The starting design is a 66-residue minibinder that lays two helices across a largely helical face of its target, a gluconate 2-dehydrogenase subunit 3 family protein from Mesorhizobium.

Target sequence: MPIVLLSMVGTIGAQAADKFPPFWRKAMTNDPNTNYFLKKYSAPLDDPAATAVRNIMLARVVGAECQSSRLNKAKIKAYRDRTIAPLTPEQLKAAAFDSGIALRGFGYQDLAYLCAGIDYQFGPKGVLIPGAVSTGKGEPKHRYDPSNPYFSLPEFTGD

Starting binder: SIRDQIRQTRFQIYITIDVIEAQEEMIDKAENGTKNPAAAAHLREPLAYFQQALRRLRRKLARLLQ

A model of the two together, with the target as the first chain:
């Protein structure tokens, strides 16, 4: 392992263990901004190759950071084979830059919306990669509803 | 506030680590799966970019925690 990464592995592991708890996902499901943010995060990038790489990275992020989520590796492999494998090395390099920059634009609150929107993005009829991420039984799921601009949420103090 | 900056910086570290890990897998697939060393070599450039971004974020976090 690189010398710098080895010195930080224990610290990284401790920081990475702080996943969003299920009550964050439930609280965000009826947030009136959820529709806006999920559409924004799901929008294609200018380059279709970058969009494909971004979608794979997003699936990995929500699978790793959202509680009770599981990545479907077979669905990811099939998607990669049809979208990434045909790319030239130069196309893949450009896509890796653009997708990584796009993901680094997220703030803390953005991941809460992404976790609430797993079904919309990656569920059986997900708009990014259908079937790529599943959630545990009984976990709240965001239902995209453009006709209801207001959801009631309990007051949320967060921590 | 400083607390918000710490929280945001910690989150950016997490996301950047996830980007790096995804790009390391892409490099592994290029080298060991499809046997395409040109793709692997090209992918090392964005990997190095995000590794440097991670180093900058860790320095920023260290300053915020002083």
């Amino acid at each position: 392992m690189p010398i710098v990464l080895l010195s930080m592995v224990g610290t990284i592991g401790a920081q990475a263990a702080d996943k969003f708890p299920p009550f964050w996902r439930k609280a965000m499901t009826n947030d009136p901004n959820t529709n806006y943010f999920l559409k924004k995060y799901s929008a294609p990038l200018d380059d279709p190759a970058a969009t494909a790489v971004r979608n794979i990275m997003l699936a990995r992020v929500v699978g790793a950071e959202c509680q009770s989520s599981r990545l479907n590796k077979a669905k990811i492999k099939a998607y990669r084979d049809r979208t990434i494998a045909p790319l030239t090395p130069e196309q893949l390099k450009a896509a890796a830059f653009d997708s990584g920059i796009a993901l680094r634009g997220f703030g803390y609150q953005d991941l809460a919306y992404l976790c609430a929107g797993i079904d919309y993005q990656f569920g059986p009829k997900g708009v990014l990669i259908p079937g790529a991420v599943s959630t545990g039984k009984g976990e709240p799921k965001h239902r995209y509803d453009p006709s209801n601009p207001y959801f009631s949420l309990p007051e949320f103090t967060g921590d | 506030s400083i607390r918000d900056q710490i929280r945001q910086t910690r989150f950016q570290i997490y996301i950047t680590i996830d980007v790096i890990e995804a790009q390391e897998e892409m490099i592994d697939k290029a080298e060991n799966g499809t046997k395409n060393p040109a793709a692997a070599a090209h992918l090392r450039e964005p990997l190095a970019y995000f590794q440097q971004a991670l180093r900058r974020l860790r320095r920023k976090l260290a300053r915020l925690l002083q």

The binder's first helix runs from the target's F106–Y108 loop, past V61 and M57, to R80. Its second helix follows the target from P89 to R104. All structures and binding effects here come from computation, not measurement.

Q: What does D18H do in the middle of the first helix?

A: Computed binding goes up sharply. The aspartate only rested against target V61, while histidine keeps that contact and adds a hydrogen bond to target E65. Replacing an acid with a hydrogen-bond donor near a glutamate probably explains the gain. This mutant becomes the best design so far.

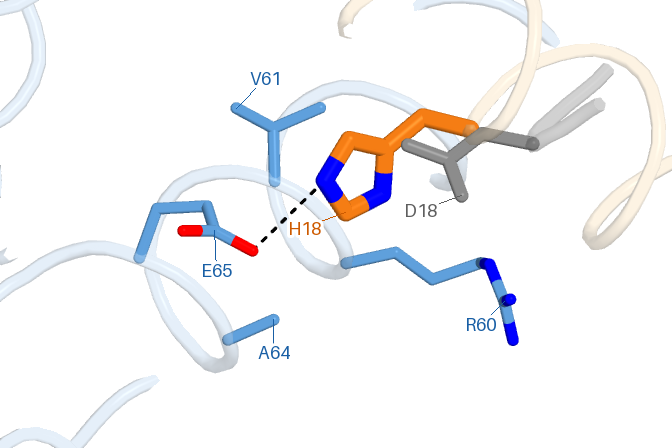
D18H beside target R60, V61, A64 and E65, with the old side chain gray, the new one orange and target residues blue. These views use one predicted model apiece and draw its polar contacts as dashes; some don't hold up in repeat predictions, and the text doesn't count them.

Q: What about reversing a charge with K29D?

A: The predicted effect is neutral. Lysine lay against target R80, positive beside positive. Aspartate removes that pairing but hardly reaches the arginine, so lost contact may offset the relief. K29 stays.

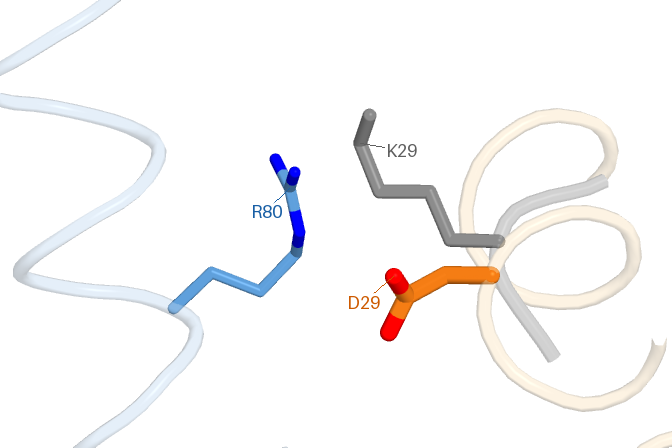
K29D next to target R80.

Q: How does Y14R/M26F fare?

A: It scores below the best design so far. R14 trades tyrosine's hydrogen bond to target E65 for a salt bridge. F26 keeps methionine's contact with target V53, loses L92 and meets I56, R80 and I84. A rigid ring may fit there less well than a flexible chain, but this mutant cannot separate the changes. The pair is dropped.

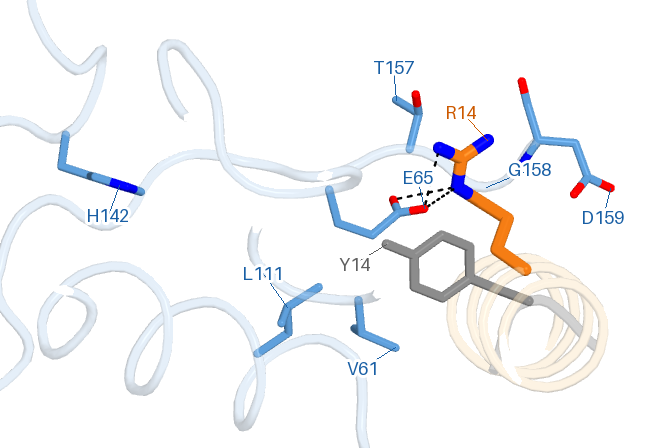
Y14R with nearby target residues, including V61, E65 and L111.

Q: What happens with F11L/E25K?

A: The modelled interaction gets far weaker, and the binder can no longer be placed reliably. F11 had nestled against target F106, G107 and Y108, and E25 had formed a salt bridge with target R60. Leucine offers less surface and lysine could repel the arginine, so either or both may be responsible. Neither is kept.

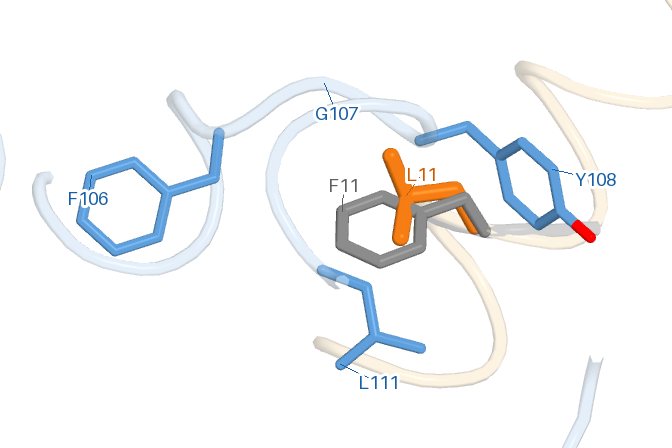
F11L, overlaid on the earlier design's pose, with target F106, G107, Y108 and L111.

Q: And if two earlier changes are combined as Y14R/K29D?

A: The predicted effect is positive. R14 forms a salt bridge with target E65 in place of a hydrogen bond, and D29 turns the like-charge pairing with target R80 into another salt bridge, though it sits near target D81. Binder M26 also picks up target I84. Since K29D alone made little difference, R14 probably contributes, by itself or together with D29. The best design so far now carries D18H/Y14R/K29D.

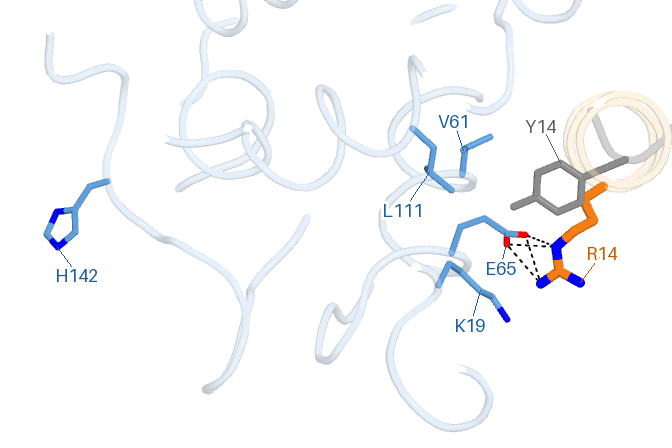
Y14R among target K19, V61, E65, L111 and H142.

Q: What comes of D4G, near the binder's N terminus?

A: Computed binding holds steady. The aspartate only grazed target Y108 and glycine makes no lasting contact, so there seems little to lose. D4 remains.

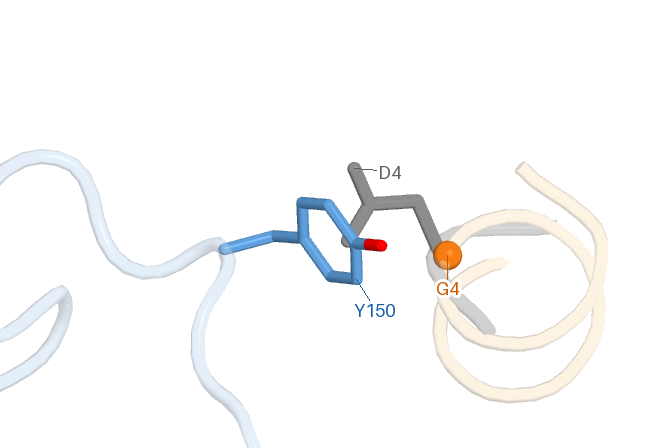
D4G near target Y150, with the old binder overlaid on the new pose.

Q: How about its neighbour, with R3Q?

A: This mutant scores level with the best design so far and is set aside. Neither arginine nor glutamine holds a contact with the target here.

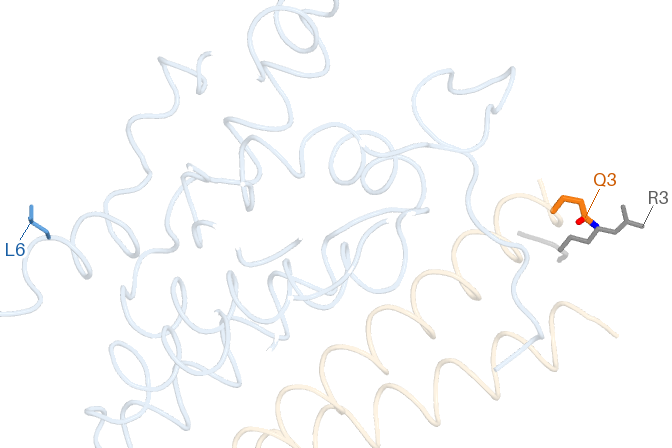
R3Q with target L6.

Q: What does Q8V/Q12D do at the target's loop?

A: The modelled interaction is about as strong as before. Q8 had hydrogen-bonded to the backbone of target Y108, and Q12 to that of R104 and F106. V8 has no stable partner, and D12 just brushes target F106. The contacts don't explain why losing these bonds costs so little. Both glutamines stay.

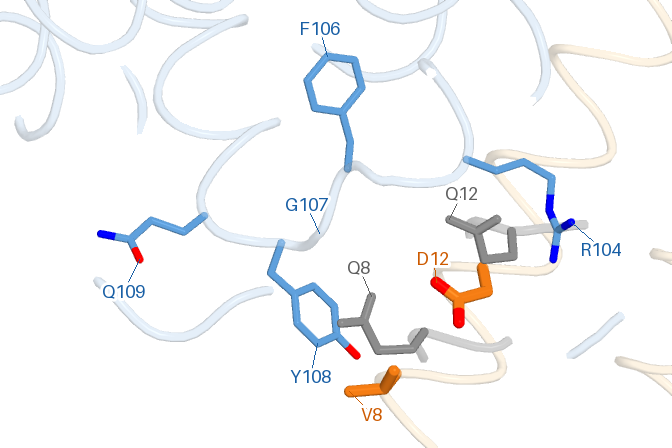
Q8V/Q12D beside target R104, F106, G107, Y108 and Q109.

Q: Where does R3L/H18M land?

A: Computed binding goes down, and the pair is discarded. Position 3 stays out of contact. M18 touches target V61 and E65 but lacks histidine's hydrogen bond to E65. That loss is the likelier cause, although H18M is not tested alone.

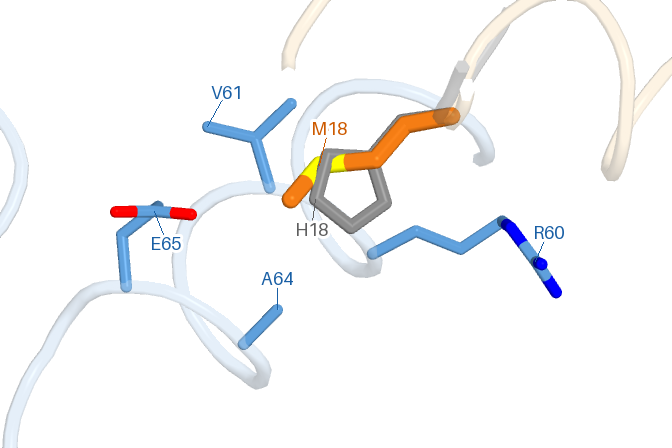
H18M with target R60, V61, A64 and E65.

Q: What if a glutamine is shortened, as in Q8S?

A: There is no appreciable predicted effect. Serine gives up the packing on target G107 and the hydrogen bond to Y108, which it only skims. This again suggests that Q8 contributes little, and the change is not adopted.

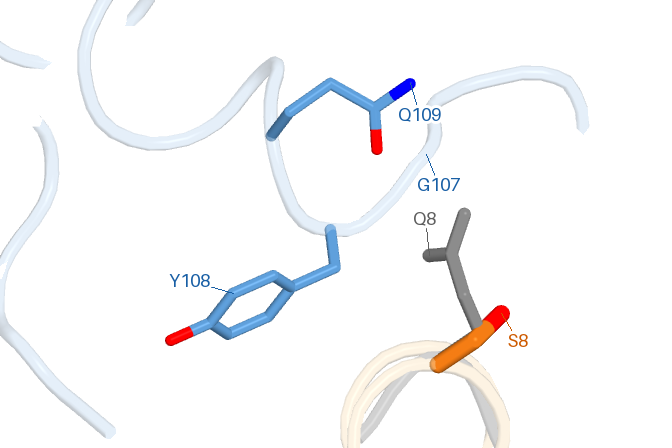
Q8S beside target G107, Y108 and Q109.

Q: How does R7V compare?

A: It scores about the same. Valine still leans on target Y108 and adds Y150, so this contact apparently needs neither arginine's length nor its charge. R7 is retained.

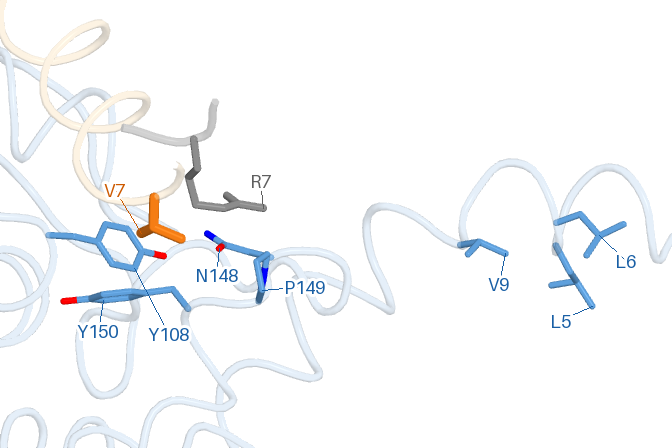
R7V with surrounding target residues, including Y108, P149 and Y150.

Q: What about changing both positions with R7K/Q8N?

A: Computed binding is essentially unmoved. Both new side chains lie against target Y108, though asparagine loses glutamine's backbone hydrogen bond and its contact with target G107. This edge of the interface looks tolerant, and neither change is carried forward.

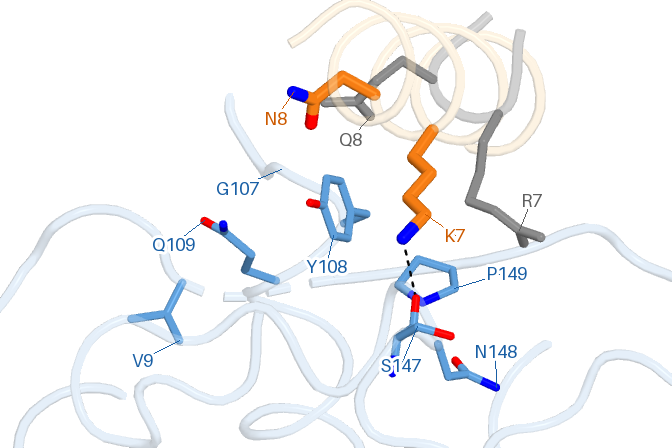
R7K/Q8N with target residues including G107, Y108 and Q109.

Q: What does a longer acid do in D29E?

A: The modelled interaction gets neither stronger nor weaker. Glutamate loses the salt bridge to target R80 and remains near target D81, which suggests that this bridge is worth little by itself. D29 stays.

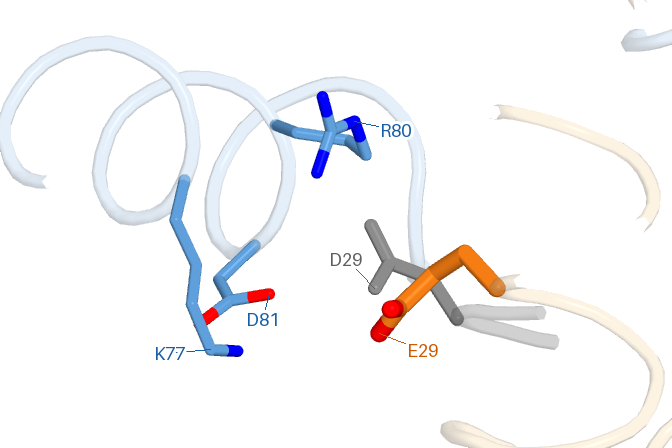
D29E among target K77, R80 and D81.

Q: How does the second helix respond to L43M/F50I?

A: The predicted effect is strongly negative. M43 keeps leucine's contact with target L92 and adds A96. F50 had spanned target F97, G100, I101 and R104, whereas isoleucine reaches only G100. On the first helix, Q12 loses its hydrogen bonds to the target backbone, and I15 loses target R104. A broad ring probably covers the surface around the target's glycine better than a branched chain, though the two changes are not separated. Both are dropped.

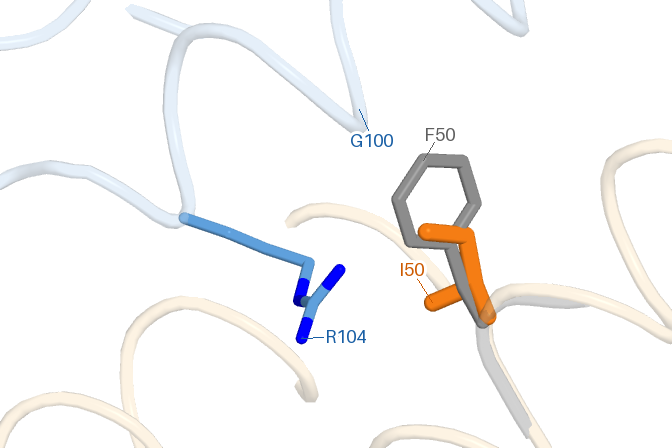
F50I with target G100 and R104, the old binder overlaid on the new pose.

Q: What follows from the charge reversal E21K?

A: The mutant scores on a par with the best design so far. Glutamate's salt bridge to target R60 disappears, and lysine scarcely meets that residue. Binder E25 also pairs with R60, which may cushion the loss. E21 is kept.

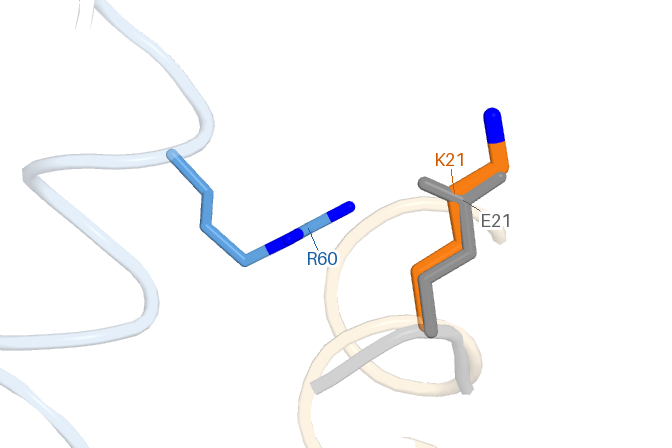
E21K beside target R60.

Q: What does A38T do on the second helix?

A: Computed binding stays where it is. Threonine sits against target P89 just as alanine did, and its hydroxyl finds no new target partner. A38 remains.

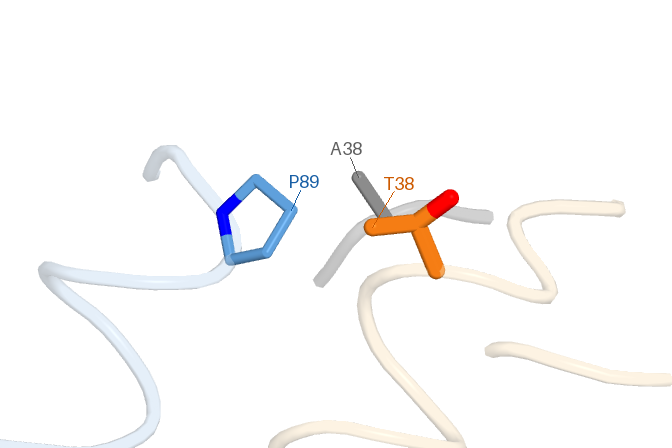
A38T next to target P89.

The best design overall is Y14R/D18H/K29D, with a confidently modelled interface and predicted binding far above that of the start.

Final binder: SIRDQIRQTRFQIRITIHVIEAQEEMIDDAENGTKNPAAAAHLREPLAYFQQALRRLRRKLARLLQ

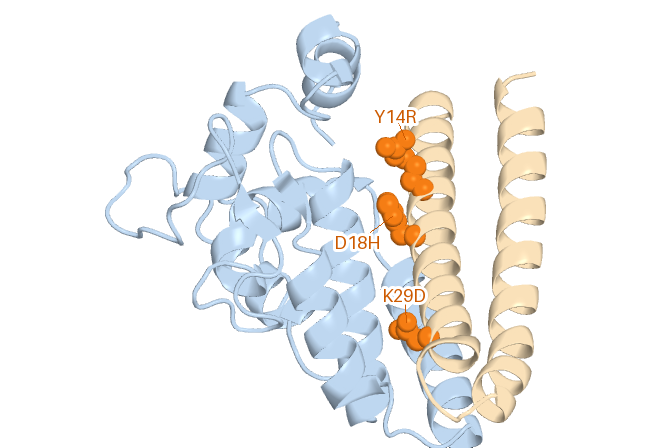
The final complex, with the target pale blue, the binder pale orange and the side chains changed by Y14R/D18H/K29D as orange spheres.

So what does this target want? The predictions favor a hydrophobic core with well-matched polar residues beside it. Binder F11 covers the target's F106–Y108 loop, I15 and V19 lie along target M57, V61 and L103, and P46, Y49 and F50 gather around target F97. The clearest gain comes from giving target E65 a partner: a hydrogen-bonding histidine at binder position 18, probably helped by arginine at 14. Acids at 21, 25 and 29 complement target R60 and R80, although the salt bridges from 21 and 29 each appear dispensable.

Binder positions 3, 4, 7, 8, 12 and 38 each tolerate at least one replacement. Elsewhere, the predictions favor keeping aromatic rings at 11 and 50, an acid at 25, flexible methionine at 26 and leucine at 43. They argue against smaller aliphatic groups in place of those rings, a positive charge at 25, a bulky ring at 26 and a nonpolar side chain at 18, with the caution that each of these warnings comes from a double mutant.